An antibody Fv against a STAS/SEC14 domain protein

Our target was a STAS/SEC14 domain-containing protein from Cytophagales. The site was a helical surface where hydrophobic side chains lay among charged and polar ones.

The target sequence was: MPHTLINSFGKPYLITEWDEANQWLYNRWMGLLSTENVIQGAVEGLNLMQQTGATAILNDNREVTGSWNQANEYLAQEWMPRAVALGLRRFAHVLAPGIFAQMSAEQLHVHVGSQFEMQLFNDLDTARQWLQAARLATSA

The starting antibody Fv was: VH: QVQLVQSGAEVKKPGASVKVSCKAFGYTSNSLGLHWVRQAPGQGLEWVGWIIPGVNVTNYAQKFQGRVTMTRDTSISTAYMELSRLRSDDTAVYYCARPDPREKHGEIWGQGTMVTVSS VL: DIQMTQSPSSVSASVGDRVTIACRASESKLKLVNWYQQRPGKAPQLLIYAVSNLASGVPSRFSGSGSGTDFTLTINSLQPEDFATYYCQQDLSFPYTFGGGTKLEIK

Predicted complex (target, then binder):
């Protein structure tokens, strides 16, 4: 069952759901994200990881506009340690078209270091293929 | 050296308000959560709430909703917790705490502020 | 709210003893369970995060374990500085919640 988070203007900013067939959390973000939106969505992601046992996240930012870089310190210092503890191993990030959102993702990527595998993608299909290939490698 | 230093002990009457400060020294961050935790005399720890400075994102435990306000003045690296309509069962030591930005999985705690509510 | 229930409320032990402290969560499969040590008159200090990981600088005589709803903190070969109160805590969802505490006293 998808979970939908709504901003203060009554518009969805995150739709997140467990993809049981592929065994990853699929996050579809949209619009201009406040720091509060990113944090609340990240917290929901932790709850879903706890509930599902997910070790992979497909993070789709194709509909995102503007910068969310102000959230990156929270993501690095508070979210990542908890996500790793919950079993996160792979994070596929599908880039937004705008340079400020792309810079936000690049800064997030810098903070990951060796904690888990994060890759940036220009399209959803390539990101899905990367996550699928990683699952097959670990099951061999 | 990163350190959190809290304001001194307070004695208040029921119905009053108290504002406890928590000042950060050394490396600080405006984007990390600052937690407030209290401990009544002889009792356990109780989470009061959390604030991310700079963007004023807060989350309060339900029992404090409507009575607690957490704020920060980033120009002096100081956070505040204000609790209103005080009751005798609000008597406790109030701690601030945050992640240590220099250490993965590290935490920094203030020394605590005793707030006594008596008629 | 996720409730954390500790037992026992106090333990009497001697230096060199092995001590085990229990914590039960109101939710199953909880993976974000931490342990804190609080010495008299001091702020709490993190000992264990995410069930079983030692915080920086914590001696190896401390260990954490558990799964499902049941979690334990074990202290092997108790030292004089270990006499304190210990709290479990969950930091998965707000409000973060602590157990009631276990006071470890010298016998």
């Amino acid at each position: 069952m998808p979970h939908t988070l709504i901003n203060s203007f009554g518009k969805p900013y995150l739709i997140t759901e467990w993809d049981e067939a592929n065994q990853w959390l699929y996050n579809r973000w949209m619009g201009l994200l406040s720091t509060e939106n990113v944090i609340q969505g990240a917290v929901e992601g932790l709850n879903l990881m706890q509930q599902t046992g997910a070790t992979a996240i497909l993070n789709d930012n194709r509909e995102v506009t503007g910068s969310w870089n102000q959230a990156n310190e929270y993501l690095a210092q508070e979210w990542m340690p908890r996500a790793v503890a919950l079993g996160l191993r792979r994070f596929a990030h599908v880039l937004a078209p705008g340079i400020f959102a792309q810079m936000s993702a690049e800064q997030l990527h810098v903070h990951v270091g060796s904690q888990f595998e994060m890759q940036l993608f220009n399209d959803l299909d390539t990101a899905r293929q990367w996550l699928q290939a990683a699952r097959l490698a670990t099951s061999a | 050296q990163v350190q959190l230093v809290q304001s001194g002990a307070e004695v208040k009457k029921p119905g009053a308000s108290v504002k406890v400060s928590c000042k950060a020294f050394g490396y600080t961050s405006n984007s990390l959560g600052l937690h407030w935790v209290r401990q009544a005399p002889g009792q356990g720890l109780e989470w009061v709430g959390w604030i991310i400075p700079g963007v004023n994102v807060t989350n309060y435990a339900q029992k404090f909703q409507g009575r607690v306000t957490m704020t920060r003045d980033t120009s002096i690296s100081t956070a505040y917790m204000e609790l209103s309509r005080l009751r005798s069962d609000d008597t406790a030591v109030y701690y601030c705490a945050r992640p240590d930005p220099r250490e993965k999985h590290g935490e920094i705690w203030g020394q605590g502020t005793m707030v006594t509510v008596s008629s | 709210d996720i409730q954390m229930t500790q037992s026992p409320s106090s333990v009497s032990a001697s230096v060199g003893d092995r001590v085990t402290i229990a914590c039960r969560a109101s939710e199953s499969k909880l993976k974000l369970v931490n342990w804190y040590q609080q010495r008299p008159g001091k702020a709490p200090q993190l000992l264990i995060y995410a069930v079983s990981n030692l915080a920086s600088g914590v001696p190896s005589r401390f260990s954490g374990s558990g799964s499902g709803t049941d979690f334990t903190l074990t202290i092997n070969s108790l030292q004089p500085e270990d006499f304190a109160t210990y709290y479990c805590q969950q930091d998965l969802s707000f409000p973060y919640t602590f157990g009631g505490g276990t006071k470890l006293e010298i016998k």

Numbering runs sequentially along each chain. Binder residues are marked VH or VL, and the others belong to the target. Every structure and effect on binding here was a computed estimate, not a measurement.

In the starting model, VH faced the target's Glu73 and Glu78 and the patch at Ile39 and Tyr74, while VL met Gln50, Arg82 and Leu86. Each variant was built on, and compared with, the best design so far, which I'll call the baseline.

Incorporating VL Ala50 to Met, in CDR-L2, was predicted to reduce affinity sharply. Methionine rested against Ala85, which alanine had only grazed, but VL Lys29 and VL Lys31 lost their backbone hydrogen bonds to Gln50, and the latter also left Leu86. The extra bulk may have displaced CDR-L1. Alanine stayed.

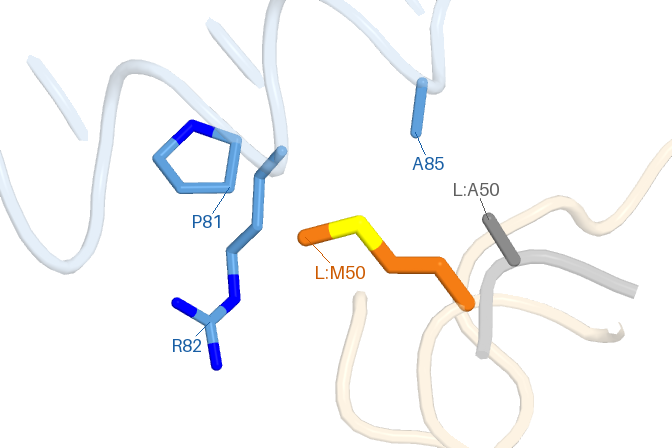
VL Ala50 to Met, with the old side chain gray, the new one orange, and target Pro81, Arg82 and Ala85 blue. Dashes in these pictures mark polar contacts in a single prediction; the text goes by what most predictions agree on, which may be fewer bonds.

Predicted binding strength for VH His105 to Val with VL Leu30 to Ile was lower than for the baseline, so both were dropped. In CDR-H3, valine scarcely reached Pro81, where histidine had packed, and hydrogen bonds from VH to Glu78 and Gln115 disappeared. The CDR-L1 edit kept a faint contact with Gln50. Either edit could have been responsible.

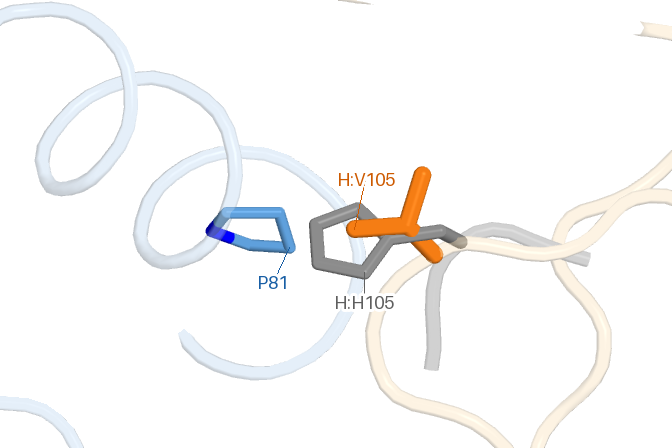
VH His105 to Val, beside target Pro81.

VL Phe94 to Pro, in CDR-L3, gave a predicted affinity gain and entered the baseline. Phenylalanine had made no stable contact, and proline only brushed Val43. However, neighboring VL Ser93 gained a hydrogen bond to Asn47, although VH Leu32 left Glu73. Proline restricts the backbone, so it may have helped by shaping the loop.

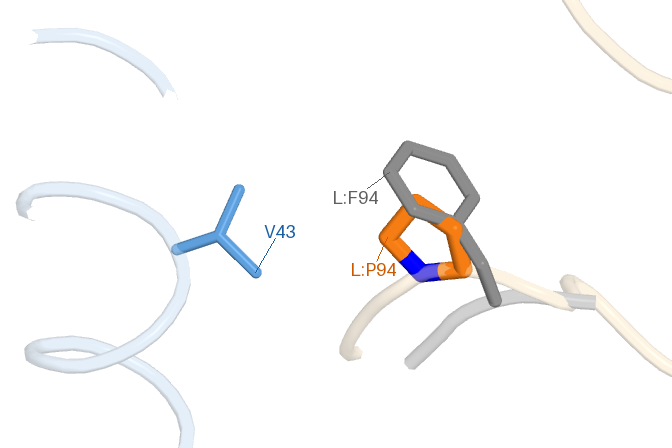
VL Phe94 to Pro, beside target Val43.

Against that baseline, VH Gly33 to Ser with VH His105 to Asp was computed to bind better, and both were carried forward. Serine, in CDR-H1, kept the backbone hydrogen bond to Glu78 and added one through its hydroxyl, a good partner for a carboxylate. Aspartate gave up histidine's marginal contact with Pro81. The new bond was a plausible cause, but the edits were not separated.

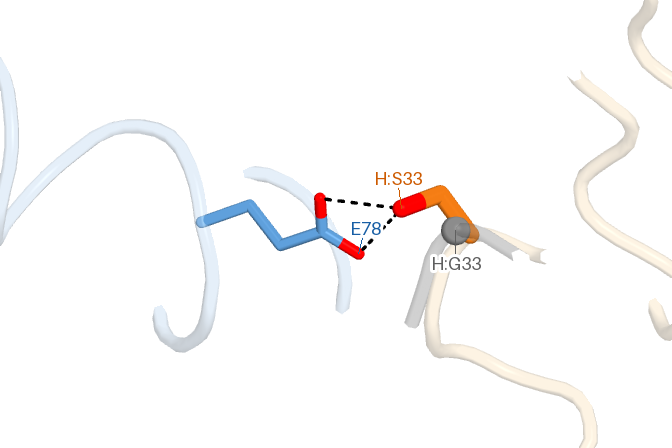
VH Gly33 to Ser, beside target Glu78.

The VL Asp91 to His variant probably bound worse, according to the prediction, and was set aside. This CDR-L3 residue kept its backbone bond to Arg82, but its salt bridge became an ordinary hydrogen bond. The bulkier ring may have fitted less comfortably against the arginine.

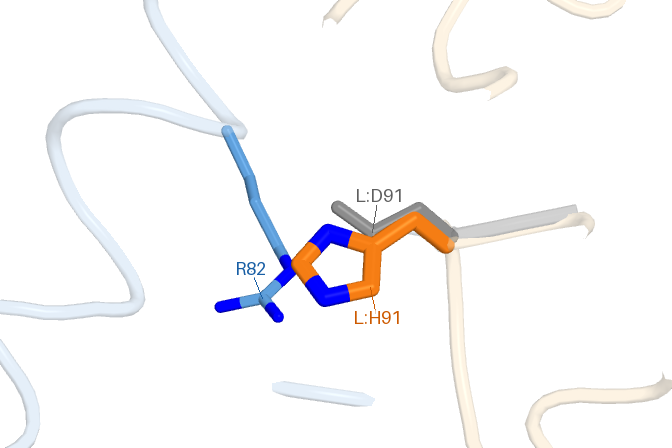
VL Asp91 to His, beside target Arg82.

Introducing VH Ile52 to Met, in CDR-H2, was expected to lower affinity. Isoleucine had touched both Ile39 and Tyr74, whereas methionine held only Tyr74. A branched side chain apparently filled this hydrophobic patch better than a flexible, unbranched one, and isoleucine remained.

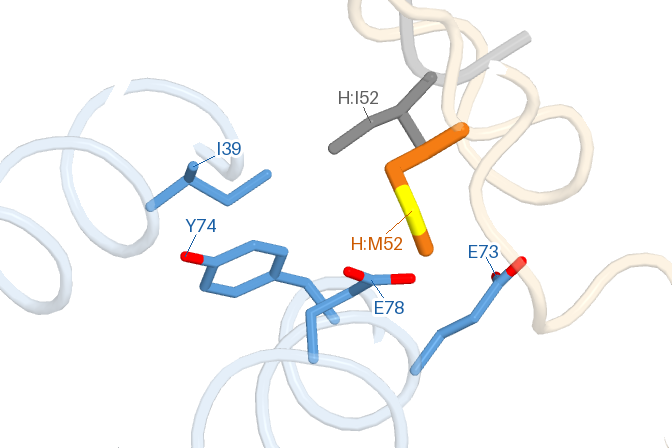
VH Ile52 to Met, among target Ile39, Glu73, Tyr74 and Glu78.

Modelled binding for VL Leu30 to Ile, now on its own, seemed weaker than for the baseline. Both isomers lay against Gln50, so the contacts did not explain the difference. Leucine was retained.

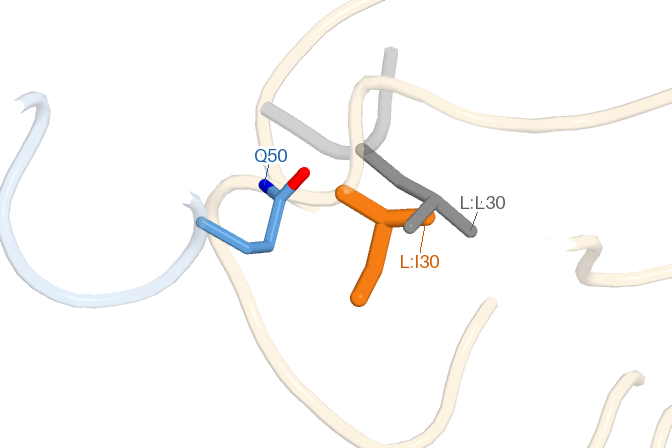
VL Leu30 to Ile, beside target Gln50.

Pairing VL Ser28 to Arg with VL Ala50 to Thr left predicted affinity about level, and the baseline stood. Backbone bonds to Gln50 were lost at VL positions 28 and 29, but one appeared at VL Leu30, perhaps in compensation. VH Trp50 also left Tyr74. Threonine, like alanine, hardly reached Ala85.

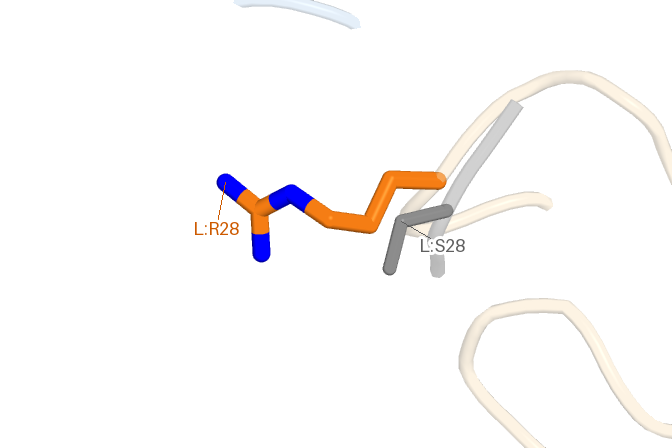
VL Ser28 to Arg, with no target residue near enough to draw.

Compared with the baseline, VL Asp91 to Asn was computed to be roughly equivalent, and was not adopted. Like histidine, asparagine kept the backbone bond to Arg82 and replaced the salt bridge with a hydrogen bond. Since asparagine is neutral but close to aspartate in shape, size seemed to matter more here than charge.

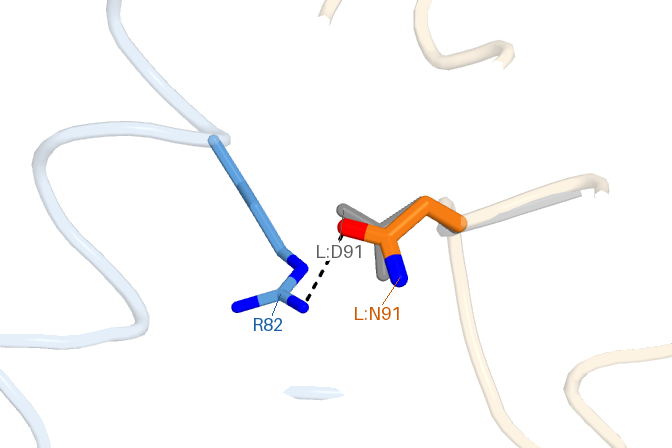
VL Asp91 to Asn, beside target Arg82.

The variant combining VL Lys31 to Leu and VL Leu92 to Tyr was predicted to bind far worse and was discarded. Both original residues had contacted Gln50 and Leu86, and the CDR-L3 leucine had also touched Leu46. The variant could not be placed reliably on the target, so its contacts, and each edit's share of the loss, were unknown.

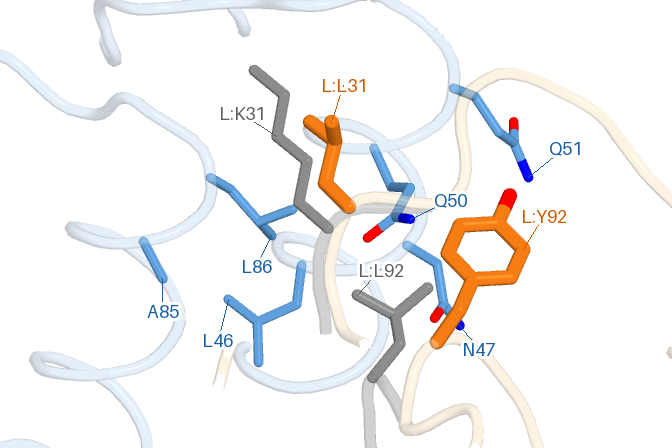
VL Leu92 to Tyr and VL Lys31 to Leu, with target Leu46, Asn47, Gln50, Gln51, Ala85 and Leu86.

Incorporating VH Asn30 to Gly and VH Ser33 to Gly reduced predicted affinity, and neither was kept. VH position 30 made no lasting contact either way, but VH position 33 lost both its backbone and side-chain bonds to Glu78. Other contacts shifted too, with the Asn47 bond breaking. The missing bonds, or a more flexible CDR-H1, could have explained the drop.

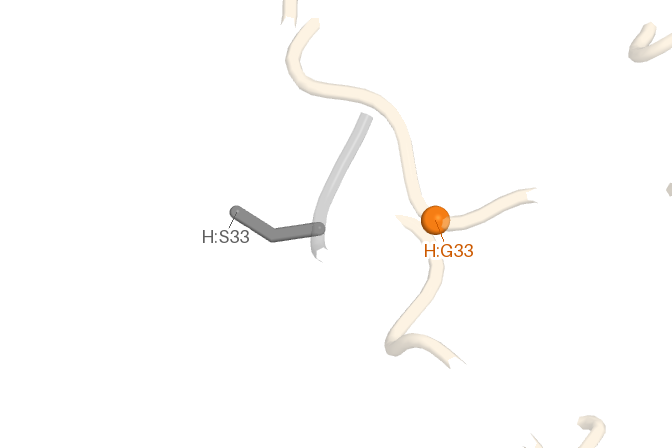
VH Ser33 to Gly, with the old binder overlaid on the new pose and no target residue near enough to draw.

Computed binding strength for VH Ser31 to Lys was higher than for the baseline, and this edit was carried forward. Lysine gave up serine's hydrogen bond to Glu73 but still lay against it. Meanwhile VH Ser29 gained a hydrogen bond to Glu73, VH Leu32 packed there too, and VH Pro99 met Glu78. A long, positive side chain may have settled CDR-H1 onto this acidic stretch, though no salt bridge appeared.

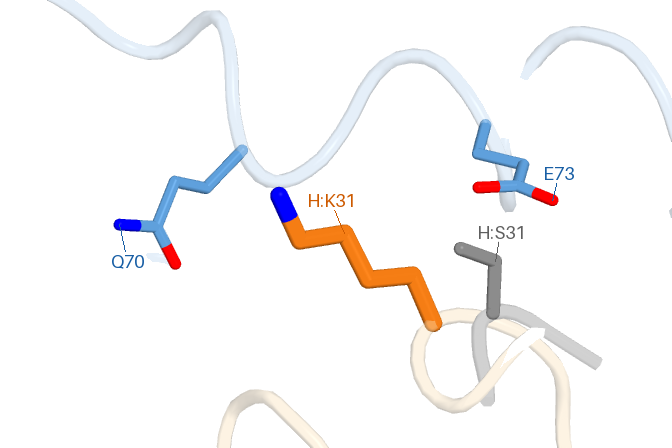
VH Ser31 to Lys, beside target Gln70 and Glu73.

VL Leu30 to Val brought a predicted affinity loss, so leucine stayed again. Both residues only skimmed Gln50, but VL Ser28 lost its backbone bond there and VL Leu32 left Ala85, while VL Leu92 gained Asn47. Valine and isoleucine both branch next to the backbone, which may have suited this loop poorly.

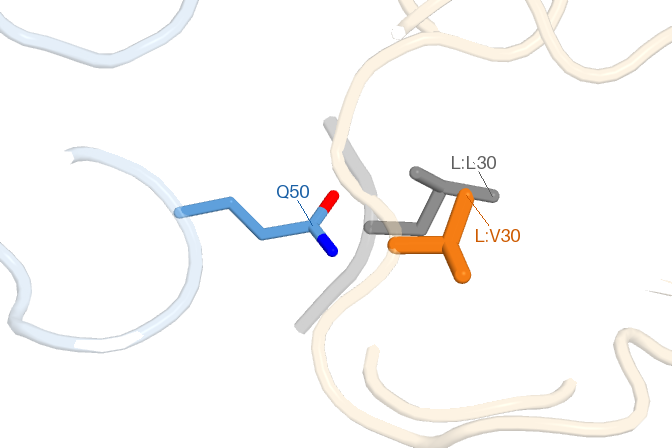
VL Leu30 to Val, beside target Gln50.

Set against the baseline, VH Lys31 to Val came out worse in the prediction and was dropped. Valine still touched Glu73, but VH Ser29 and VH Leu32 lost their hold on it, and the Ile39 contact slipped from VH Ile52 to VH Val57. That again suggested that lysine's length or charge supported its neighbors.

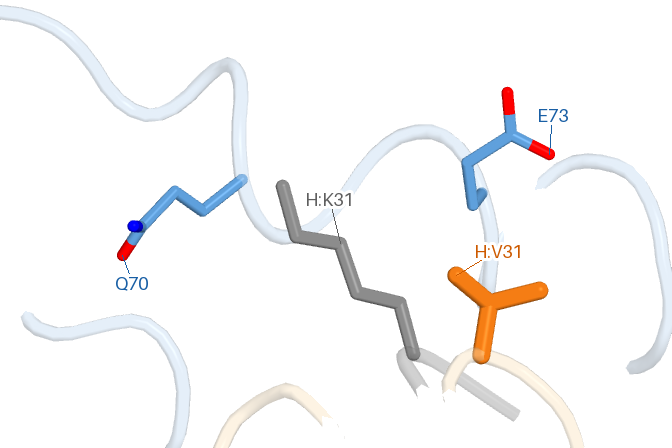
VH Lys31 to Val, beside target Gln70 and Glu73.

The VH Ser29 to Lys variant probably bound about equally, as modelled, so the baseline held. Serine's hydrogen bond to Glu73 gave way to packing, while VH Lys31 gained a backbone bond to Glu73 and contact with Gln70. These changes may have cancelled out, and the additional positive charge brought no evident benefit.

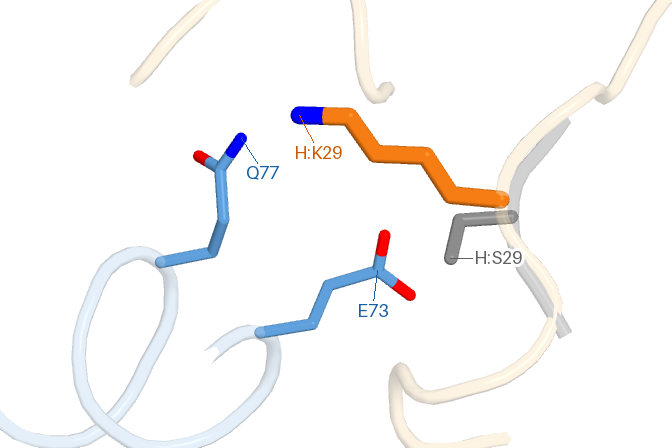
VH Ser29 to Lys, beside target Glu73 and Gln77.

Combining the reversions VH Ser33 to Gly and VL Pro94 to Phe was predicted to cut affinity greatly, and both were rejected. Glycine lost the hydrogen bonds to Glu78, while phenylalanine, like proline, just grazed Val43. Some packing on Glu78, Ala85 and Leu86 also went, despite new contacts at Asn47 and Gln50. This fitted a contribution from both serine and proline without revealing their shares.

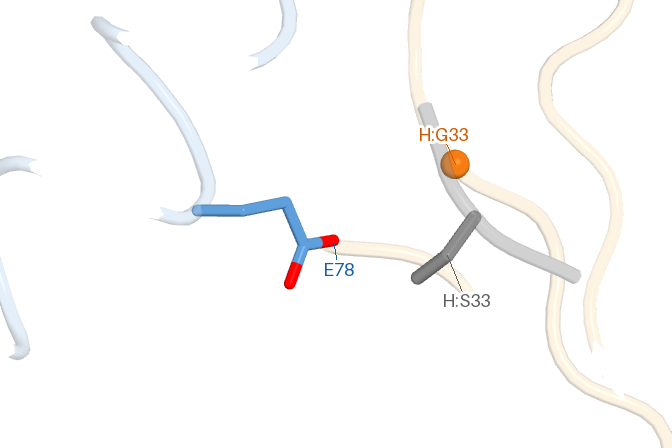
VH Ser33 to Gly, beside target Glu78.

Predicted binding for VL Leu92 to Tyr alone was far weaker than for the baseline, which kept its leucine. Tyrosine met the same Leu46, Gln50 and Leu86, and only the packing of VH Pro99 on Glu78 vanished, so the contacts explained little. Perhaps the larger, more polar ring fitted badly between the target's leucines. This edit could have accounted for the earlier loss alongside VL Lys31 to Leu.

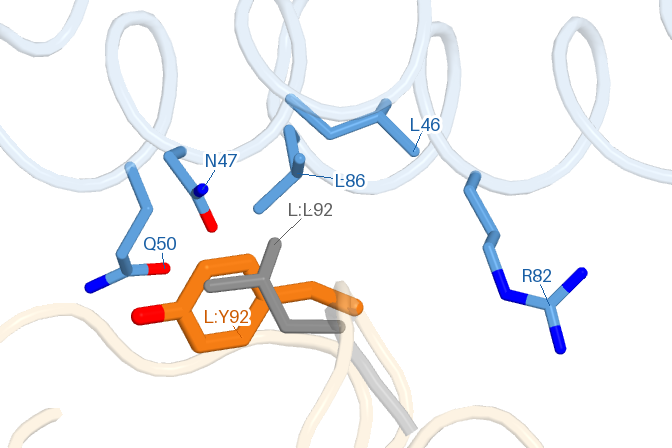
VL Leu92 to Tyr, among target Leu46, Asn47, Gln50, Arg82 and Leu86.

The best design overall carried VL Phe94 to Pro, VH Gly33 to Ser, VH His105 to Asp and VH Ser31 to Lys. It was predicted to bind far better than the start, with a confidently modelled interface.

Its sequence was: VH: QVQLVQSGAEVKKPGASVKVSCKAFGYTSNKLSLHWVRQAPGQGLEWVGWIIPGVNVTNYAQKFQGRVTMTRDTSISTAYMELSRLRSDDTAVYYCARPDPREKDGEIWGQGTMVTVSS VL: DIQMTQSPSSVSASVGDRVTIACRASESKLKLVNWYQQRPGKAPQLLIYAVSNLASGVPSRFSGSGSGTDFTLTINSLQPEDFATYYCQQDLSPPYTFGGGTKLEIK

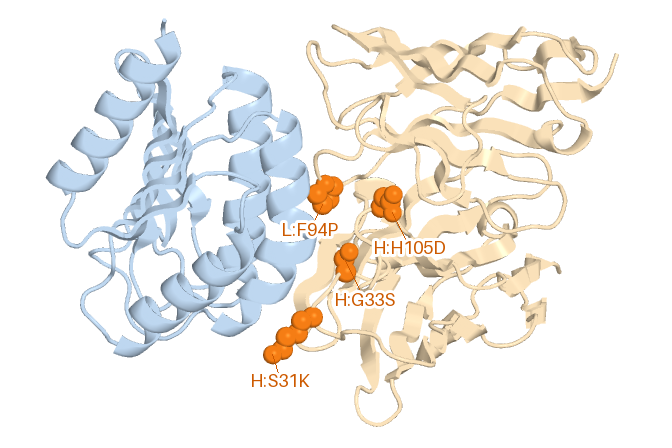
The final complex, with the target pale blue, the binder pale orange, and side chains that differ from the start as orange spheres.

So what did this target want? Along Glu73 and Glu78, the predictions favored lysine at VH position 31 and a small hydrogen-bond donor, serine, at VH position 33, though the latter was never tested alone. At the hydrophobic patches they favored branched aliphatic side chains, with VH Ile52 on Ile39 and Tyr74, and VL Leu92 on Leu46 and Leu86. Facing Arg82, they accepted a compact aspartate or asparagine at VL position 91. They also favored VL Pro94 and VL Leu30, perhaps for shaping the loops that hydrogen-bonded to Asn47 and Gln50.

The predictions argued most strongly against methionine at VL position 50 and tyrosine at VL position 92. They also disfavored histidine at VL position 91, isoleucine or valine at VL position 30, methionine at VH position 52 and valine at VH position 31.